The binder covered a mostly helical surface of the transcriptional regulator MraZ, where exposed phenylalanines and valines formed a hydrophobic patch edged by lysines. Every structure and binding outcome described here was computed, and none was measured.

Target sequence: MTHIIGQHDCKADSKGRVLLPISLKNQLLPVLKEGFVIKRSVFQQCLELYPKQEFDVLMQKVMKKSKINRKYDAFVRNFVAGMKEVSIDGDSGRLQIPKNLVEFAGIEKEVVLNAVFDKIEIWNKDMYEKVLAEGEKDYADLAEEIFDDDE

Starting minibinder: SNPMTEEEEDDYIEMMLVAAGLNMYAAGERVGNQSDEEKEEDVRELKALFRKLRRKLARARRQ

Here is the predicted structure of the unmutated complex.
Amino acid sequence: MTHIIGQHDCKADSKGRVLLPISLKNQLLPVLKEGFVIKRSVFQQCLELYPKQEFDVLMQKVMKKSKINRKYDAFVRNFVAGMKEVSIDGDSGRLQIPKNLVEFAGIEKEVVLNAVFDKIEIWNKDMYEKVLAEGEKDYADLAEEIFDDDE
Amino acid sequence: SNPMTEEEEDDYIEMMLVAAGLNMYAAGERVGNQSDEEKEEDVRELKALFRKLRRKLARARRQ
Repeated sequence: MTHIIGQHDCKADSKGRVLLPISLKNQLLPVLKEGFVIKRSVFQQCLELYPKQEFDVLMQKVMKKSKINRKYDAFVRNFVAGMKEVSIDGDSGRLQIPKNLVEFAGIEKEVVLNAVFDKIEIWNKDMYEKVLAEGEKDYADLAEEIFDDDE
Repeated sequence: SNPMTEEEEDDYIEMMLVAAGLNMYAAGERVGNQSDEEKEEDVRELKALFRKLRRKLARARRQ
């Protein structure tokens, strides 16, 4: 399991090319050779970047569910819609985001890379800050609900 | 502390699959075959899965 942690501000050019900060690139060195999958988040307007092996584990679980209940075959097609295998240049740390994913996530000049263990989230910075402001309150309420015994 | 149980993870993956179909339909980037009626059924399924998962997490919290 790849353990990557950290929030990084960076920039994207008009064509969706992102230069990863050196600290994040160094954390990714063990997995650079296997490549990555980039896809739309299901629940958030952001992108998810997975090392290929981590994505394969996720996909096996998704496909197992589809085998059990065939109605999910069409949903699986939607789940993977627009995803692409990508590489990160080991020397420069450059990542090209596919155009359709740039459009989906509203990727502009200011980008946040949020690394969480098995994936990197890629956000429009303004959207990320909005979600953090909303989730900060919701997270506190959710944590209180989870640990509260009088529900 | 620990992440979801295997059963909870399966429920979450099912939620993700239903939500993926709804997100693509709502965004107008149709890649599957969903009518408005199928969309409404998927919304009901998603709500049911969400309630099921919340109930399981609430039970785990009480244990």

The binder's first helix made most of the contacts. Its Y12, M15, M16 and A19 gathered around target F43, while its L17 lay among target V62, K65, Y72, F75 and V76. Binder E9 and E14 formed salt bridges with target K61 and K65, respectively, and E45 on the second helix paired with target K71. Each candidate was made from the best design so far, called the parent, and compared with it. Mutations always refer to binder residues.

## Candidate 1

The Y12->K + G21->K + R62->K variant was predicted to be far less able to bind. Binder Y12 had rested against target F43, G21 had grazed target F75, and R62 had no lasting partner. No reliable pose emerged. Placing lysines beside aromatic surface may have been costly, though the mutations were not tested separately.

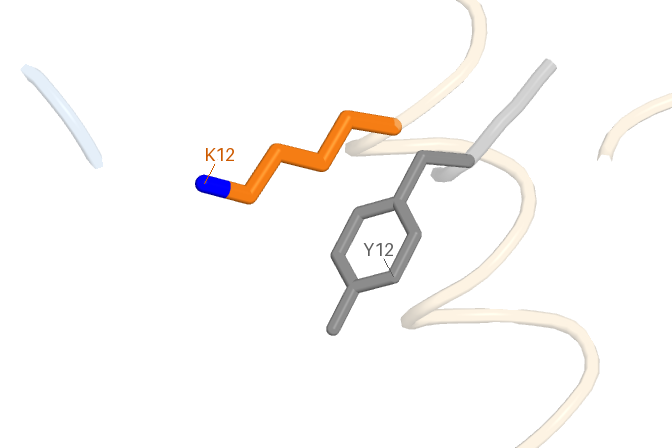
Y12->K, with the parent overlaid on the new pose, the old side chain gray and the new one orange; target residues, blue in close-ups, are too distant to appear. Here and below, any dashes link polar atoms that lie close in one sampled model; some don't hold up in repeat predictions, and the text doesn't count them.

## Candidate 2

For mutant E6->W + E14->Y + M16->V, computed binding was greatly diminished. Binder E6 had no stable contact, but E14 had paired with target K65 and hydrogen-bonded to target Y72, and M16 had touched target F43 and F79. The new pose was uncertain. Tyrosine lacks glutamate's charge and valine lacks methionine's reach, so either could have contributed.

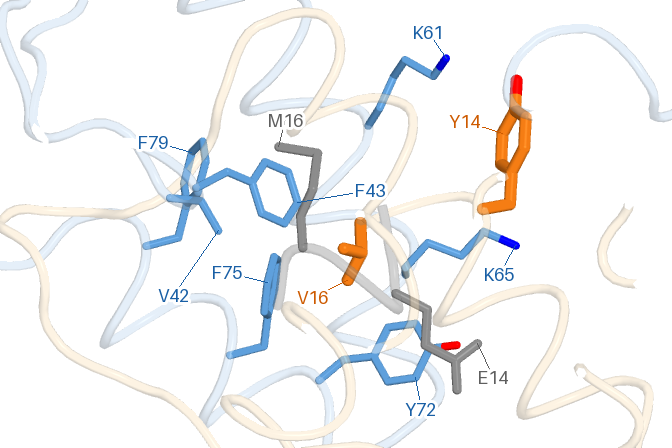
M16->V and E14->Y, with target V42, F43, K65, Y72 and F79 among the residues shown.

## Candidate 3

With M16->Q + L17->K + M24->I, binding was judged likely to be poorer. Binder M16 and L17 had covered the hydrophobic patch, and M24 had met target N78. The candidate could not be placed with confidence. Burying a charge at position 17 was a plausible penalty, although it was never isolated.

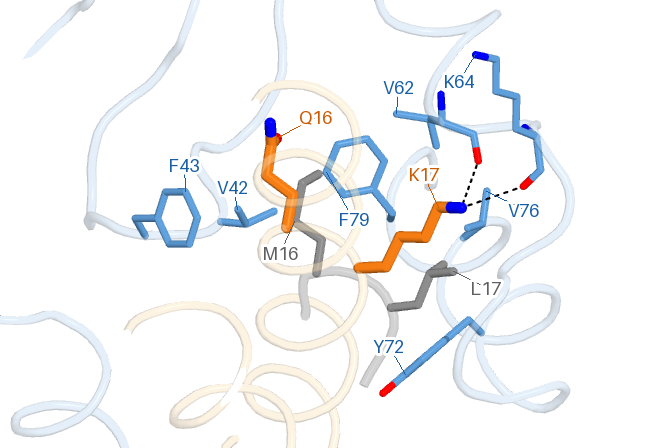
L17->K and M16->Q near target F43, V62, Y72, V76 and F79, with the parent overlaid on the new pose.

## Candidate 4

Given R54->H, the model expected sharply diminished binding and found no dependable pose. Binder R54, on the second helix, had made no steady contact with the target, so the contacts did not explain this result.

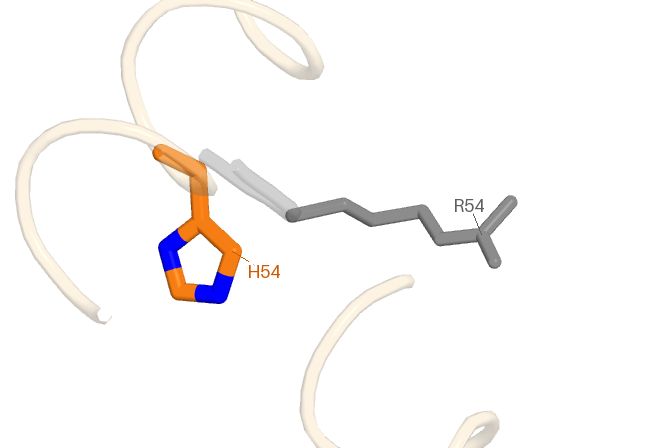
R54->H, with the parent overlaid on the new pose and no target residue in range.

## Candidate 5

E9->D + M16->E + A20->L was predicted to improve binding greatly, and this candidate became the parent. Binder D9 kept the salt bridge to target K61. Binder E16 lay against target V42 and F43, giving up F79 and approaching the like charge of target E48. Binder L20 retained alanine's contacts with target N78 and F79 and also reached V42.

The pose shifted, bringing binder P3, D42 and L46 against target F117, K71 and F75, respectively. Binder N23 and E45 lost their hydrogen bonds, and M24 left target N78. With so much moving together, this comparison could not credit any one mutation.

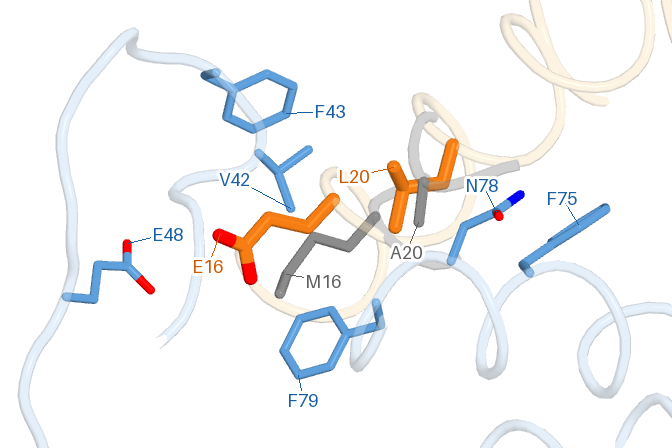
A20->L and M16->E with target V42, F43, E48, F75, N78 and F79.

## Candidate 6

Introducing Y12->P + A19->T + R61->K lowered the predicted affinity steeply. Binder Y12 and A19 had flanked target F43, and R61 had formed a salt bridge with target E136. No trustworthy pose remained. Proline interrupts helical hydrogen bonding and threonine is a poor helix former, so the first helix may have suffered.

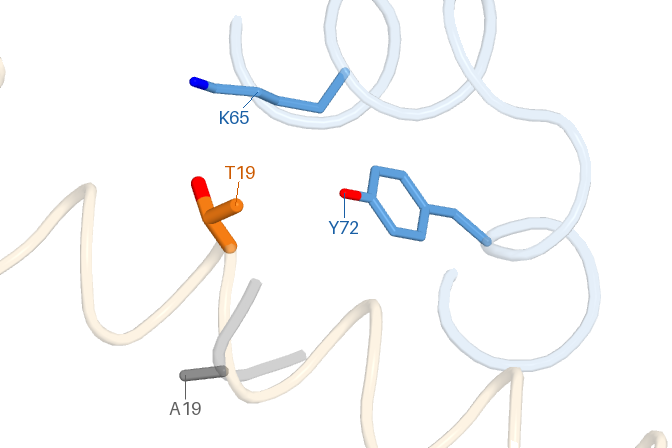
A19->T with target K65 and Y72, the parent superimposed on the new pose.

## Candidate 7

The M15->V + D42->E + A58->W variant was expected to be much less able to bind. Binder M15 had touched target F43, D42 had paired with target K71, and A58 had no regular partner. The new contacts could not be assigned reliably. A shorter, branched side chain at position 15 was one possible cause.

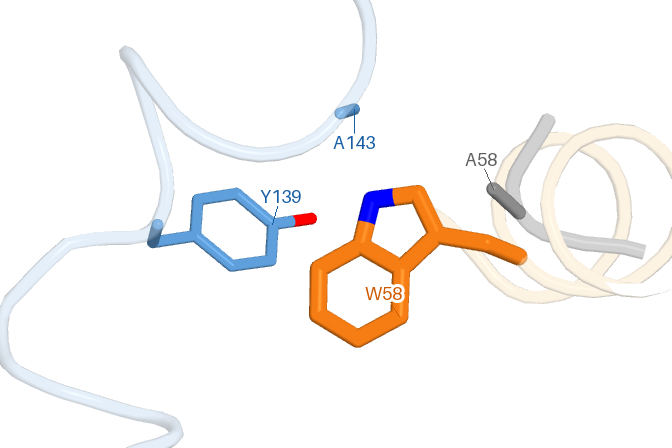
A58->W with target Y139 and A143.

## Candidate 8

In mutant D9->E, modelled binding fell markedly, and the pose became uncertain. Binder D9 had formed a salt bridge with target K61. Glutamate had made the same bridge in the starting design, so charge was no explanation. Its extra length perhaps fitted this particular parent poorly.

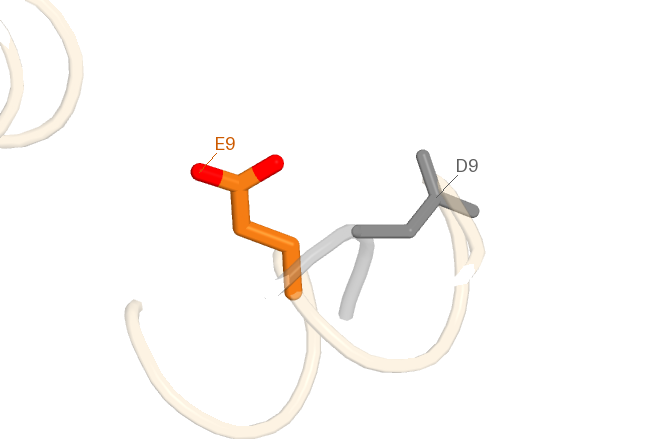
D9->E, with the parent superimposed on the new pose and no target residue near enough to draw.

## Candidate 9

With L20->A, binding was predicted to be better, and this candidate became the parent, carrying D9 and E16 forward. Binder A20 gave up target V42, kept N78 and F79, and gained F75. Binder A19 now reached target V42, N23 recovered its hydrogen bond to that residue's backbone, and D9 settled against target K61. Packing against target F117, L58 and K71 was lost. The small side chain probably let the helix sit more snugly on the patch.

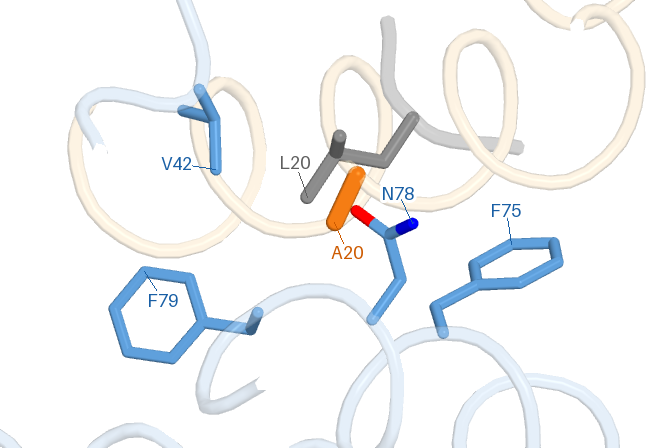
L20->A with target V42, F75, N78 and F79.

## Candidate 10

Given E16->M, the model expected essentially unaltered binding, and E16 stayed. Both side chains lay against target V42, F43 and F79. Methionine added target L58 and removed the like charge near target E48, yet brought no clear benefit. Glutamate's methylene groups may already have supplied enough packing.

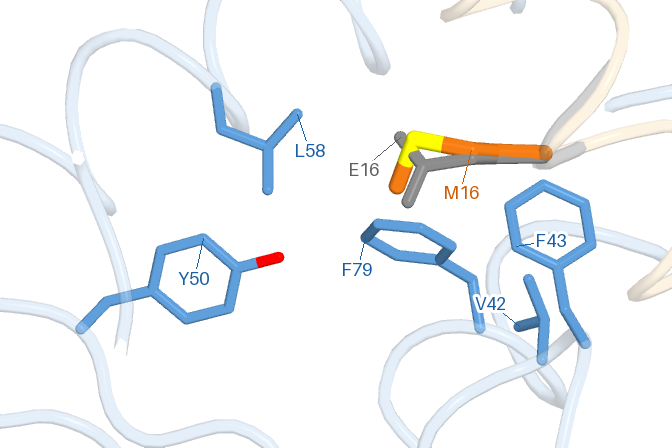
E16->M with target V42, F43, Y50, L58 and F79.

## Candidate 11

D10->F was expected to compromise binding. Binder D10 had formed a salt bridge with target K65, whereas phenylalanine only leaned on target K64 and K65. Binder L17 also lost touch with target F75. This lysine-rich edge seemed to prefer a polar partner to added hydrophobic bulk.

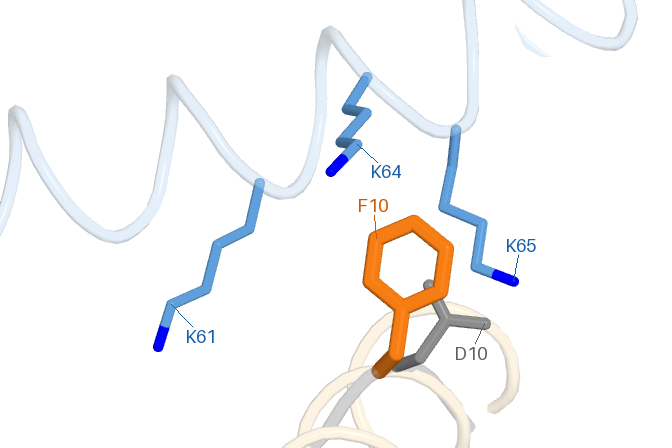
D10->F with target K61, K64 and K65.

## Candidate 12

Introducing Y12->E + E14->D + M24->I greatly lowered the computed affinity and left no convincing pose. Binder Y12 had covered target F43, E14 had engaged target K65 and Y72, and M24 had lain against target A74, F75 and N78. Losing the ring, shortening the acid or branching the side chain at position 24 could each have disturbed the fit.

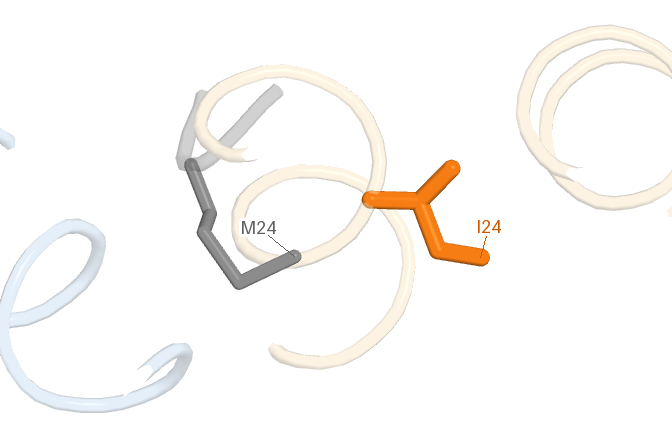
M24->I, with the parent laid over the new pose and no target residue close enough to show.

## Candidate 13

The T5->N + D9->E + N33->D variant was predicted to be about as able to bind as the parent, which was kept. Binder loop positions 5 and 33 had no steady partners before or after, and E9 held target K61 as D9 had. Packing was gained at target L58 and K71, while binder L17 lost target F75. The contrast with candidate 8 suggested that the effect of acid length at position 9 depended on the surrounding sequence.

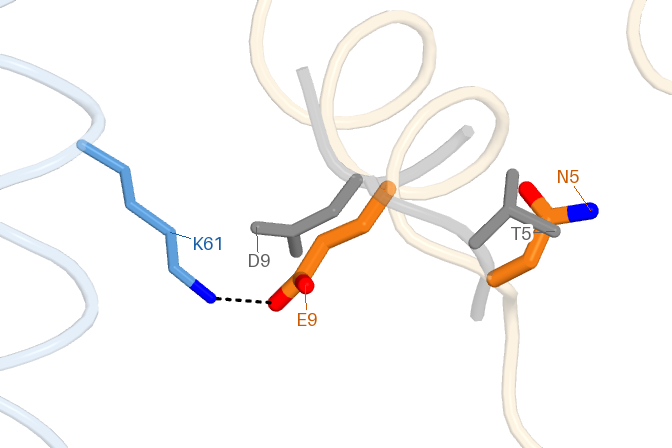
D9->E and T5->N with target K61.

## Candidate 14

In mutant D10->S + L49->F + F50->Y, modelled binding was roughly preserved, and the parent stayed. Binder S10 replaced the salt bridge to target K65 with a hydrogen bond. Position 49 still only brushed target Y72, and position 50 still met target F43. Binder M15 lost target F43, and L17 lost target F75. That last contact had now vanished twice without evident cost, making it a weaker explanation for candidate 11.

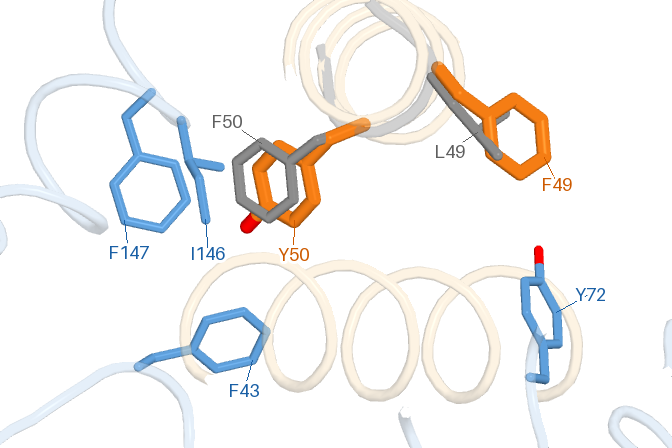
F50->Y and L49->F with target F43, Y72, I146 and F147, the parent overlaid on the new pose.

## Candidate 15

With D9->E + A20->S + L46->K, predicted binding was far poorer, and the pose was unresolved. Binder D9 had paired with target K61, while A20 and L46 had both touched target F75. Since this parent had tolerated E9 in candidate 13, the polar groups introduced beside that ring were the likelier cause.

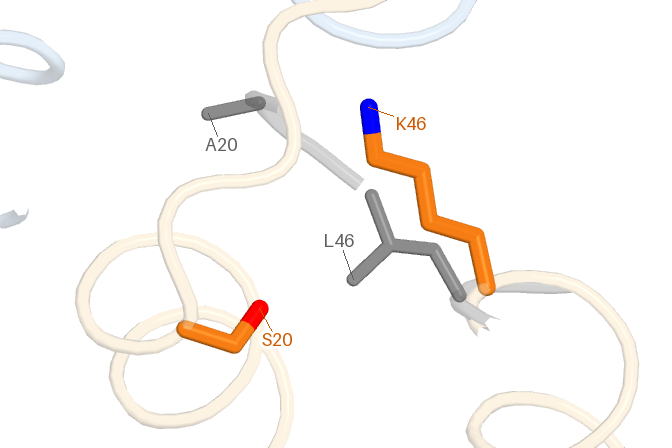
A20->S and L46->K, with the parent superimposed on the new pose and no target residue in range.

## Candidate 16

Given D10->G + R55->M + R62->E, the model expected severely diminished binding and gave no secure pose. Of these binder residues, only D10 had held a steady partner, target K65. Glycine would remove that salt bridge and could loosen the helix, but candidate 4 warned against dismissing the arginines.

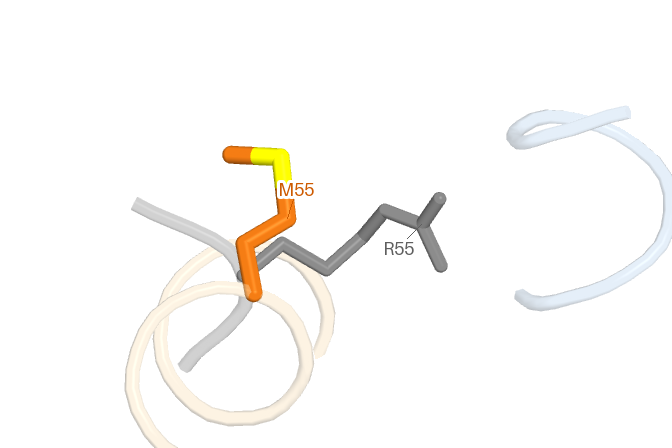
R55->M, with the parent laid over the new pose and no target residue near enough to draw.

## The resulting design

Candidate 9 was the best design overall. It differed from the start only by E9->D + M16->E, yet its predicted binding was far better and its interface was modelled with confidence. How the two mutations shared that gain remained unclear, since undoing either one, in candidates 10 and 13, changed little, although the latter also carried loop mutations.

Final sequence: SNPMTEEEDDDYIEMELVAAGLNMYAAGERVGNQSDEEKEEDVRELKALFRKLRRKLARARRQ

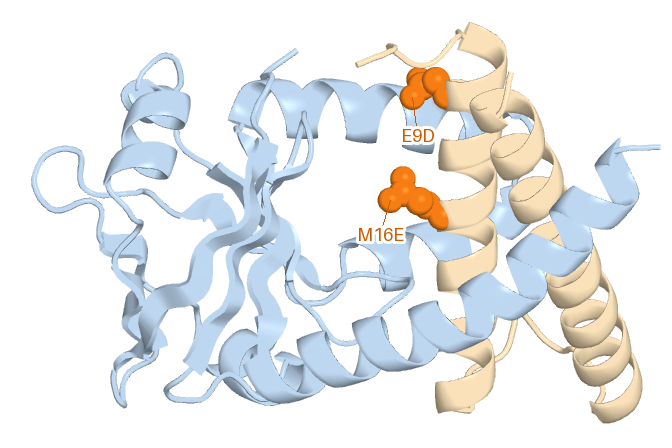
The whole final complex, with the target pale blue, the binder pale orange and the side chains changed by E9->D + M16->E as orange spheres.

The predictions favored an intact first helix presenting a largely nonpolar face to MraZ. Binder Y12, M15 and A19 surrounded target F43, while binder I13, L17, A20 and M24 covered the patch around target V62, F75 and F79, supported by L46 and F50 from the second helix. Position 20 did better with alanine than leucine, and position 16 accepted either glutamate or methionine.

Around the edge, the predictions favored polar partners: an acid at binder position 9 for target K61, E14 for target K65 and Y72, D42 for target K71, and N23 for the backbone of target V42. Position 10 suited aspartate and appeared to tolerate serine, but did worse with phenylalanine. On the less direct evidence of combined mutations, the predictions also disfavored proline or glycine in the first helix, loss of the aromatic ring at position 12, and lysines facing the hydrophobic patch.